# A nanobody against an HMA domain-containing protein

The target was an HMA domain-containing protein from Negativicutes.

Target sequence: MCKDCGCGLAESTTHLQFFVKGYTEENAAAVEKALLGLPGVLYVHIHTHDGETTVDYDPAKTKMTELIAAFAAHGLSAEL

Starting nanobody, numbered sequentially along the chain: QVQLVESGGGLVQPGGSLRLSCAASGFSFSTLAMGWYRQAPGKQRELVARFYDDDYTLYADSVKGRFTISGDNAKNTVYLQMNSLKPEDTAVYYCNAYVRDLINPSRFEGYWGQGTQVTVSS

Modelled complex:
């Protein structure tokens, strides 16, 4: 089992679904890229028209405060 | 278990093109997203492009307009067409897949390929 070469055991993954107001195509893409750059974030998908947002992450590697900060850096507020 | 098989890397001159492929294979899974990250020496791994099961695509700003991601959902395969390559694109390119386990459908897992070297040099 190789942890660094693509073995996908995510033993503590947290699944978040929530709504965010104020997405544009530009800021949604920007925040999605920022989130996917965090070490524990595994999946982000944003529906810009209704604001539905999914984030799956490993809380041992990425803290919820880092997720909130990424949204705030793009002028958005995650209602977690 | 899911395995990712990557192909298409190599050495090209600036302005050249390469096409990367990645196929996910395994038992009892569905793919939510597939994509490519890259890591150059001394740099953090960065997202290049991502392809979602609803055909939505996402690109890093540095590759937008030059790279195109596409997918074949029937084959759990993603392709990255890389045009107008620059020396700055030199990196190891890693395929990534996020999947749902159909036997335990509350379980979601991320998988990475072994990486393929892309070198853009005169």
């Amino acid at each position: 089992m190789c942890k660094d070469c693509g073995c996908g055991l995510a033993e503590s993954t947290t699944h978040l679904q929530f709504f965010v107001k104020g997405y544009t195509e530009e800021n949604a893409a920007a925040v999605e890229k920022a989130l996917l750059g965090l070490p524990g974030v595994l999946y982000v998908h944003i529906h810009t028209h209704d604001g539905e947002t999914t984030v799956d992450y490993d809380p041992a590697k990425t803290k919820m405060t880092e997720l909130i900060a990424a949204f705030a850096a793009h002028g958005l507020s995650a209602e977690l | 278990q899911v395995q990712l098989v990557e192909s298409g890397g190599g050495l090209v001159q600036p302005g050249g093109s390469l096409r990367l492929s990645c196929a996910a294979s395994g038992f009892s899974f569905s793919t939510l997203a597939m994509g490519w990250y890259r890591q150059a020496p001394g740099k953090q791994r960065e997202l290049v492009a991502r392809f979602y099961d609803d055909d939505y695509t996402l690109y890093a700003d540095s590759v937008k307009g030059r790279f195109t991601i596409s997918g074949d959902n029937a084959k759990n395969t993603v392709y990255l067409q890389m045009n107008s390559l620059k020396p700055e694109d030199t990196a190891v390119y890693y395929c990534n897949a996020y999947v749902r386990d159909l036997i335990n459908p509350s379980r979601f897992e991320g998988y990475w390929g072994q990486g393929t070297q892309v070198t853009v040099s005169s």

All structures and outcomes described here were computed from models of the binding interface, and none was measured.

## The target strand around Tyr43

The first step, L32M in CDR1, scored level with the starting design. The binder's Leu32 had packed against Tyr43 on one of the target's strands, and methionine did the same. Both side chains are nonpolar and similar in size, so either could apparently cover this part of the ring. The starting design remained the running best.

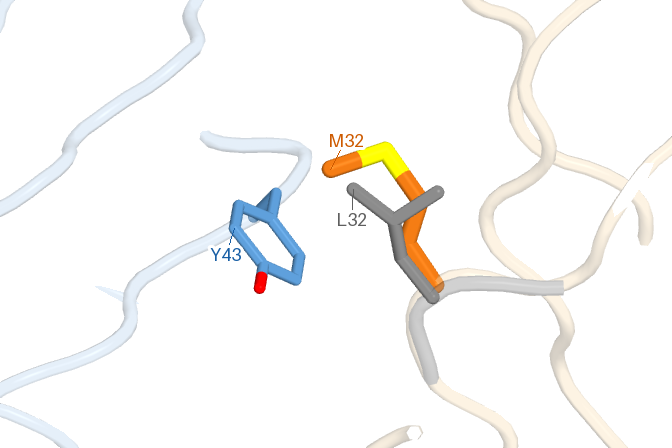
L32M beside target Tyr43, with the old side chain in gray, the new one in orange and the target's residues in blue. Here and below, any dashes link polar atoms that lie close in one sampled model; the description keeps to bonds found in a majority of the models.

The next step combined Y52F in CDR2 with F108Y+G110M in CDR3, and it scored below the running best. The binder's Tyr52 had lain against target Tyr43, Val44 and His45, making hydrogen bonds to Glu32 and the Val44 backbone. Its Phe108 had only grazed the target's Ala10 and Asp56, and its Gly110 had no consistent contact.

The variant could not be placed reliably on the target, so there were no new contacts to inspect. Phenylalanine lacks the hydroxyl that lets tyrosine form side-chain hydrogen bonds, which made position 52 a suspect, but the three substitutions could not be separated. None was kept.

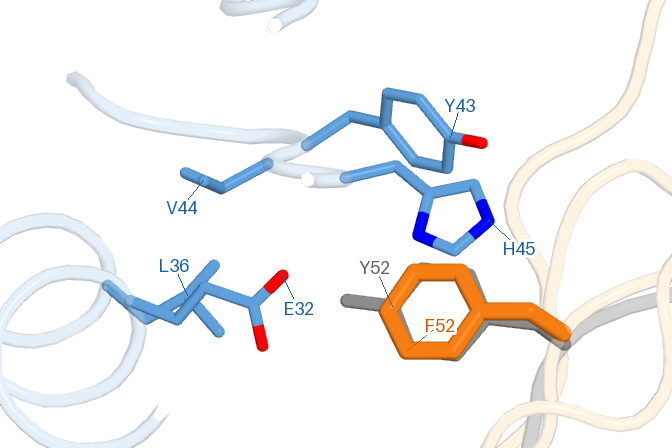
Y52F, shown with target Glu32, Leu36, Tyr43, Val44 and His45.

With A33W in CDR1, predicted affinity decreased sharply. The binder's Ala33 had rested its single methyl group against target Tyr43, whereas the tryptophan variant yielded no trustworthy model of the complex. When a residue as small as alanine already touches the target, there may be little room behind the contact. An indole ring probably could not fit without pushing the two proteins apart, and Ala33 stayed.

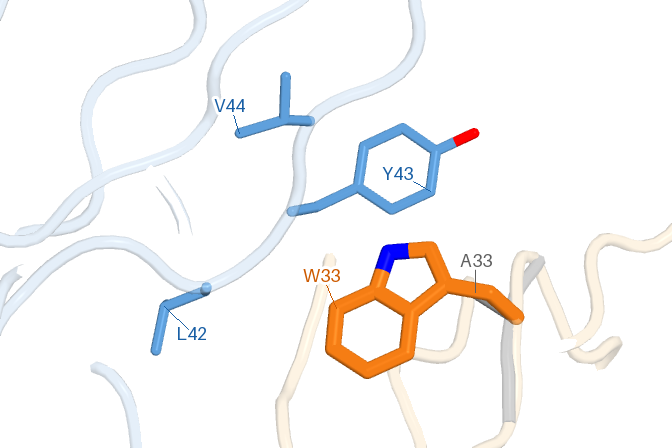
A33W laid onto the earlier design's pose, with target Leu42, Tyr43 and Val44.

## CDR3 and the target's Asp56 and N-terminal loop

F108R came out ahead in the prediction. Where the binder's phenylalanine had made only glancing contact, arginine formed a salt bridge with target Asp56 and both packed against and hydrogen-bonded to target His15. Elsewhere, the binder's Asp54 gained packing against His45 of the target.

A phenyl ring has little to offer a carboxylate, while arginine carries a positive charge and several hydrogen-bond donors at the end of a long chain. That match to a polar patch on the target's strands plausibly explained the gain. The Arg108 design became the running best.

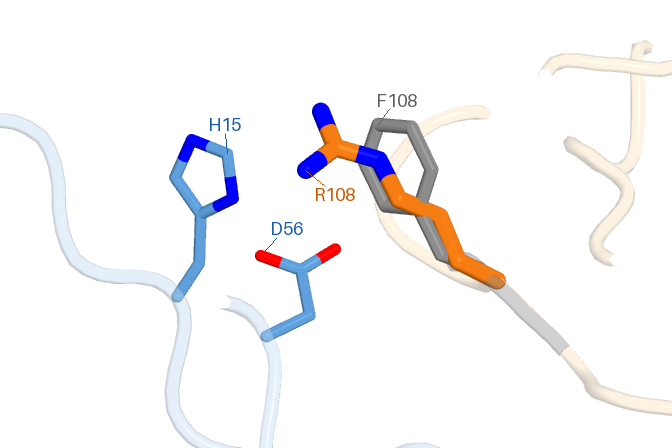
F108R, shown with target His15 and Asp56.

Two residues along CDR3, G110F lowered the predicted affinity. Unlike the glycine, Phe110 did engage the target, packing on Leu42 and making a main-chain hydrogen bond with Gly8 in the N-terminal loop. However, three other hydrogen bonds disappeared: binder Arg50 to the target's Leu42 backbone, binder Tyr56 to target Glu32, and binder Arg108 to target His15. Accommodating the ring seemed to cost more across the interface than it earned locally, so Gly110 was retained.

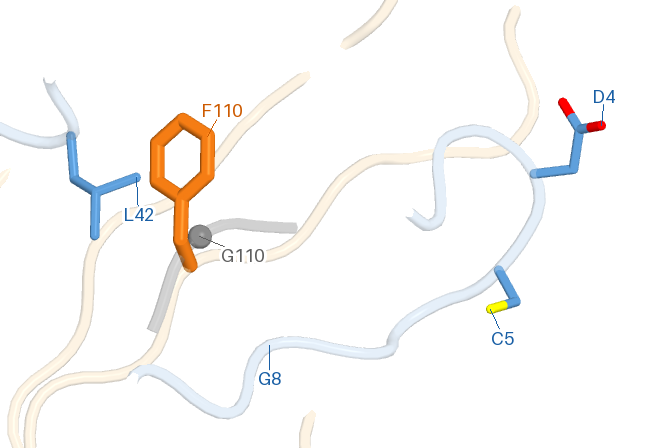
G110F, shown with target Asp4, Cys5, Gly8 and Leu42.

## Where the target's helix meets its strand

Predicted affinity increased with Y52R in CDR2. In this running best, the binder's Tyr52 had packed along target Tyr43, Val44 and His45 and hydrogen-bonded to the Val44 backbone. Arginine gave up Val44 but kept the packing on Tyr43 and His45, adding a hydrogen bond to His45 and a salt bridge with Glu32 on the target's helix. Its length and flat, charged tip appeared to suit a site bordered by both rings and an acid.

The nanobody also shifted on the target. Its Tyr37 gained a hydrogen bond to the backbone of target Leu36, its Leu47 packed on Lys33, and its Glu109 packed on Ala10, while its Asp54 and Tyr56 lost their contacts with His45. Some of the benefit may therefore have come from the new seating. Arg52 was carried forward.

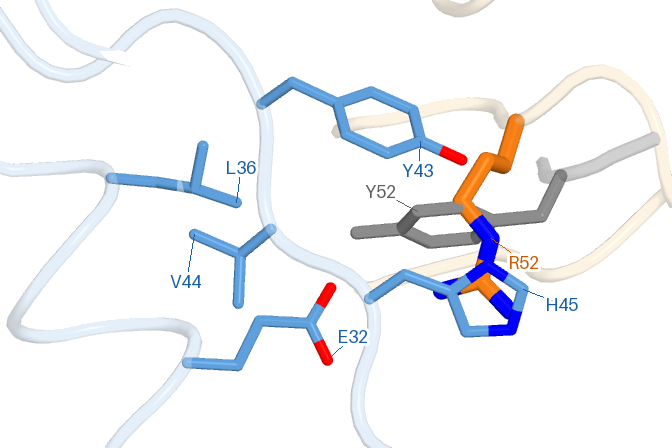
Y52R, shown with target Glu32, Leu36, Tyr43, Val44 and His45.

The triple substitution L32G+Y59A+E109I, which touched all three CDRs, fell far behind in the prediction. Glycine at binder position 32 no longer reached target Tyr43. Ala59 preserved the hydrogen bond that Tyr59 had made to target Lys33, as might be expected for a bond formed by the binder's main chain. Ile109 merely brushed the target's Gly8 and Leu9, in place of the glutamate's packing on Ala10.

The binder also lost the hydrogen bond from its Tyr56 to Glu32 and the salt bridge from its Arg108 to Asp56. With so much disturbed at once, no single substitution could be blamed, and all three were dropped.

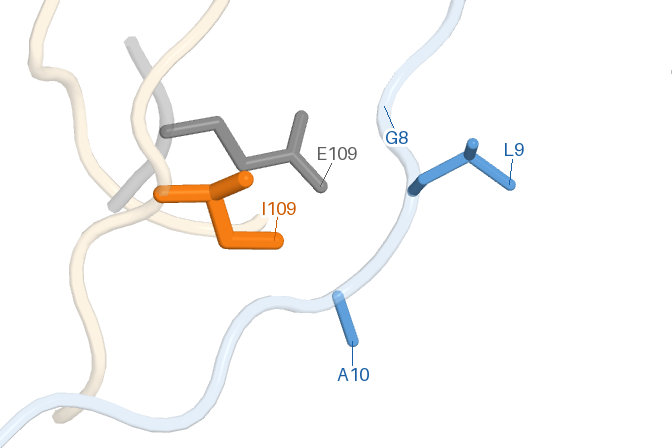
E109I, shown with target Gly8, Leu9 and Ala10.

Y56V in CDR2 scored far below the running best. The binder's Tyr56 had both packed against and hydrogen-bonded to target Glu32, whereas valine made no lasting contact. The packing of binder Leu47 on target Lys33 went as well. Valine is short and has no hydroxyl, so it presumably could neither reach the helix nor pair with the carboxylate there. The tyrosine stayed.

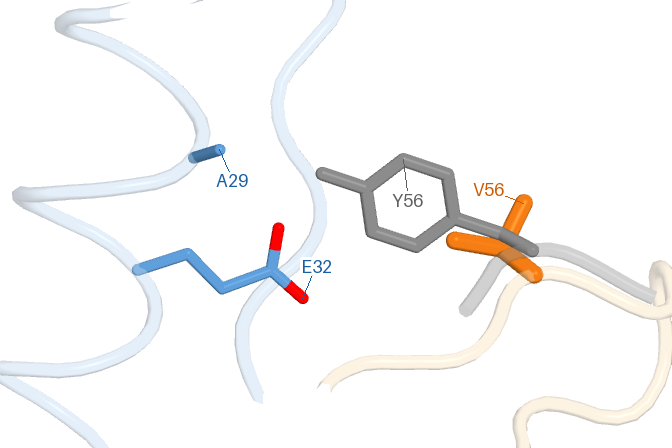
Y56V, shown with target Ala29 and Glu32.

## The strand surface from Asp56 to His45

Y98R in CDR3 brought a large decrease in predicted affinity. The binder's Tyr98 had packed against target Leu42, Tyr43 and Asp56 and made a hydrogen bond to Asp56. With arginine there, the modelling gave no dependable arrangement of the two proteins. A nearby acid was evidently not enough to make arginine useful. This site was also partly hydrophobic, and a flexible, charged chain was probably a poor replacement for the ring. Tyr98 was kept.

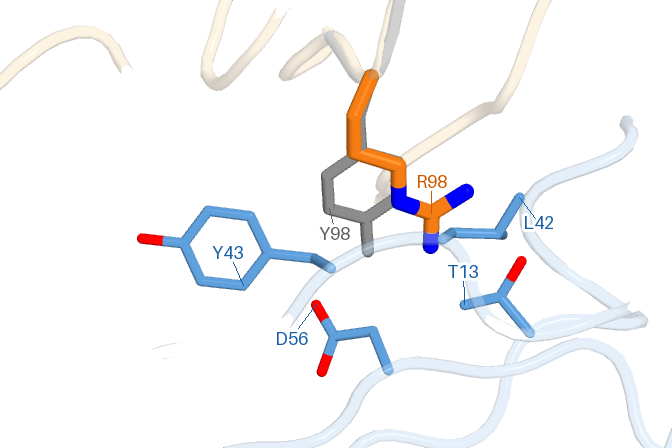
Y98R laid onto the earlier design's pose, with target Thr13, Leu42, Tyr43 and Asp56.

Back in CDR2, R52K came out behind in the prediction. Lysine retained the salt bridge with target Glu32 and added a hydrogen bond to the Val44 backbone, but it lost arginine's packing on Tyr43 and His45 and the hydrogen bond to His45. Positive charge alone therefore did not seem to account for arginine's advantage. A guanidinium group offers a broad face and several donors that lysine's compact amino group cannot match, and Arg52 remained.

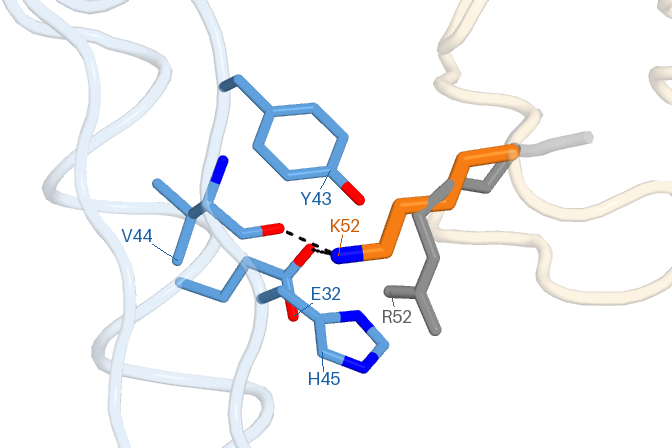
R52K, shown with target Glu32, Tyr43, Val44 and His45.

L32M+D55G+S106G, one substitution in each CDR, scored above the running best. The binder's Met32 packed on target Tyr43 just as leucine had, and positions 55 and 106 had no stable contact with the target before or after. The one contact gained lay elsewhere, a hydrogen bond from binder Tyr98 to target Thr13.

The contacts at the substituted sites did not explain the result. L32M alone had made no difference in the starting design, and the glycines may have let their loops settle differently, but neither was tested separately. All three substitutions entered the new running best.

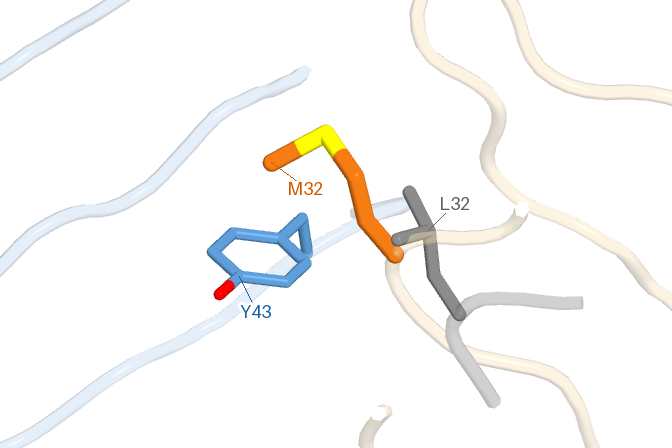
L32M, shown with target Tyr43.

Restoring the original residue with R52Y decreased the predicted affinity steeply. In this background the binder's Arg52 had packed on target Tyr43 and His45 and hydrogen-bonded to His45, though without the earlier salt bridge to Glu32. Tyrosine recovered its old contacts, packing along Tyr43, Val44 and His45 and bonding to Glu32 and the Val44 backbone. Binder Asp54 also regained its hydrogen bond to His45.

Locally this looked a good exchange, but the nanobody shifted again and CDR3 lost ground: Tyr98 let go of target Thr13, and Glu109 of target Ala10. Position 52 thus appeared to influence how the whole binder sat, and arginine was retained.

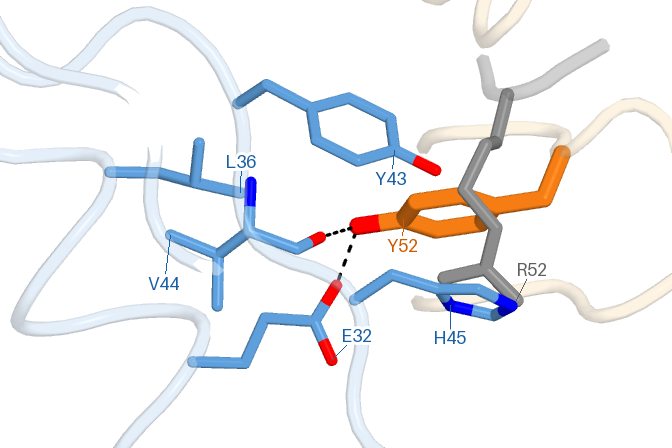
R52Y, shown with target Glu32, Leu36, Tyr43, Val44 and His45.

## The target's loop, strands and helix

Y98L left the design well behind the running best in the prediction. The binder's Tyr98 had by then been hydrogen-bonding to both Thr13 and Asp56 of the target, as well as packing on those two, Leu42 and Tyr43. Leucine kept the packing except at Thr13 but could make neither hydrogen bond.

Binder Arg108 picked up backbone hydrogen bonds to Thr13 and packing on His15, while binder Leu47 and Leu58 lost their packing on the helix at Lys33 and Ala29, respectively. Hydrophobic contact alone seemed insufficient at position 98, and the substitution was discarded.

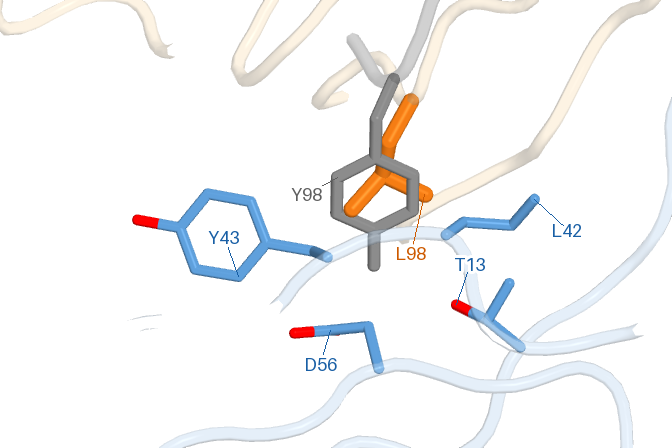
Y98L, shown with target Thr13, Leu42, Tyr43 and Asp56.

Tried on this newer running best, Y56V scored below it. The binder's Tyr56 had been only skimming target Ala29 and Glu32, and valine again failed to hold any contact. Binder Tyr98 also lost its packing on target Thr13, and Glu109 its packing on Ala10. The penalty was smaller than before, consistent with a tyrosine that had less direct contact to lose. It may still have helped steady the binder's orientation, and it stayed in place.

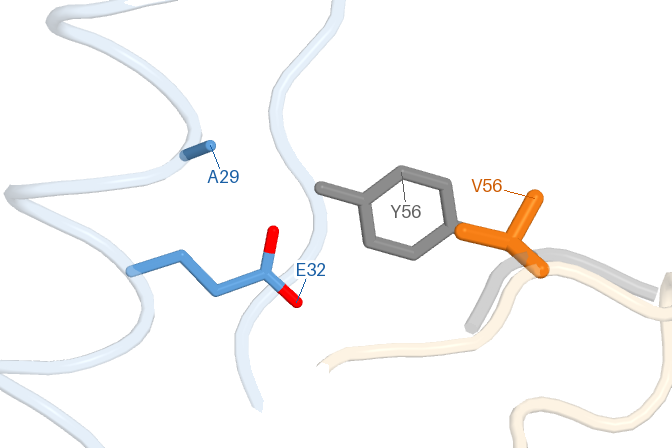
Y56V, shown with target Ala29 and Glu32.

For M32V+R52Y+G110Y, predicted affinity decreased greatly. The binder's Val32 still packed on target Tyr43, and Tyr52 traded arginine's hydrogen bond to His45 for its familiar contacts with Glu32 and Val44. Gly110 had been making a main-chain hydrogen bond with target Glu11, whereas Tyr110 packed on Leu42 instead.

The nanobody shifted, with binder Asp54 regaining His45 and CDR3 losing its contacts with Thr13 and Ala10. R52Y alone had produced the same pattern and a large drop, so it could have accounted for this result, leaving the effects of the other two substitutions uncertain. None was adopted.

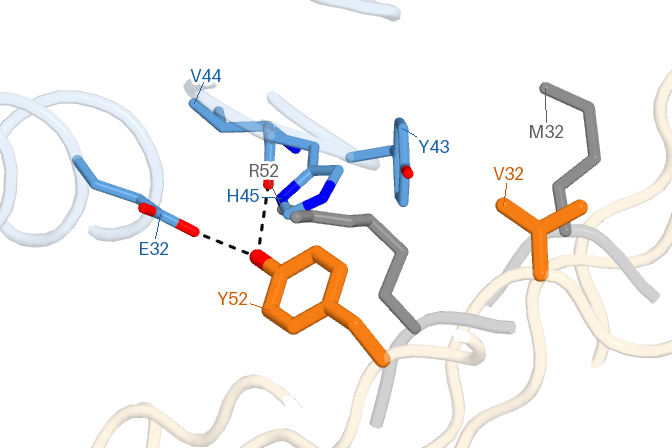
R52Y+M32V, shown with target Glu32, Tyr43, Val44 and His45.

Y98H also scored far below the running best. Histidine preserved much of what the binder's tyrosine did, packing on target Thr13, Leu42, Tyr43 and Asp56 and hydrogen-bonding to Asp56, but it missed the hydrogen bond to Thr13. As with leucine, binder Arg108 gained backbone bonds to Thr13 while Leu47 and Leu58 lost their packing on Lys33 and Ala29. The shorter ring probably could not span this site while leaving the binder well seated on the helix. Tyr98 was retained.

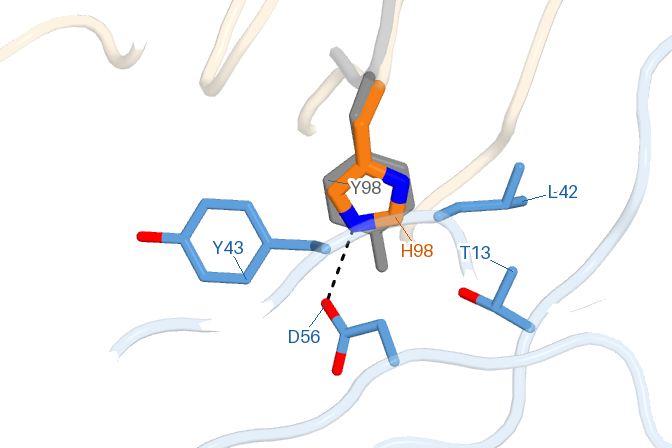
Y98H, shown with target Thr13, Leu42, Tyr43 and Asp56.

## What this target wants from a binder

The best design overall carried L32M+Y52R+D55G+S106G+F108R. It came out far ahead of the starting nanobody in the prediction, and its interface was modelled with confidence.

Final sequence: QVQLVESGGGLVQPGGSLRLSCAASGFSFSTMAMGWYRQAPGKQRELVARFRDDGYTLYADSVKGRFTISGDNAKNTVYLQMNSLKPEDTAVYYCNAYVRDLINPGRREGYWGQGTQVTVSS

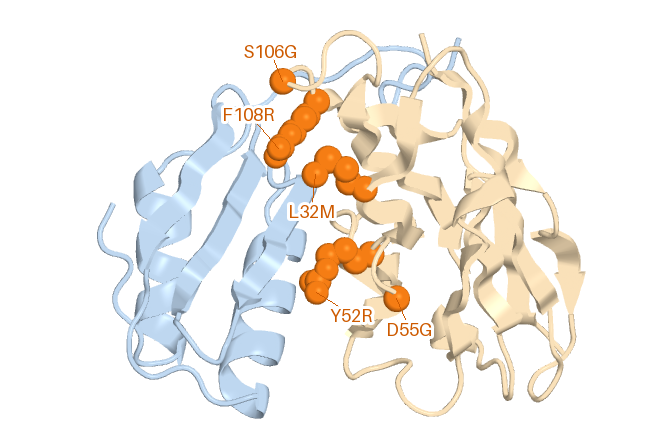
The whole final complex, with the target in pale blue, the binder in pale orange and the side chains that differ from the start as orange spheres.

Along the target's strands, the predictions favored tyrosine at binder position 98, where it combined packing on Leu42 and Tyr43 with hydrogen bonds to Thr13 and Asp56. They favored arginine at 108 to pair with target Asp56, and arginine at 52 to lie against Tyr43 and hydrogen-bond to His45. Beside target Tyr43, they supported a small alanine at binder position 33 and a medium-sized nonpolar residue, leucine or methionine, at 32.

On the target's helix, they preferred tyrosine to valine at binder position 56, near Glu32. The remaining contacts there were modelled but not tested by single substitutions. Binder Leu47, Arg50 and Leu58 together covered Ala29, Glu32, Lys33 and Leu36, Tyr37 and Arg50 bonded to the target's backbone, and the Tyr59 main chain and Asp61 engaged Lys33, although the binder's Lys64 put a like charge close by. Binder residues 109 to 112 lay along the target's loop from Leu9 to Glu11, with glycine favored at 110.

The predictions argued against tryptophan at binder position 33, an aromatic ring at 110, lysine or tyrosine at 52, and arginine, leucine or histidine at 98. More broadly, they favored designs that held the helix, strands and loop together, since new contacts in one place often failed to make up for those lost in another.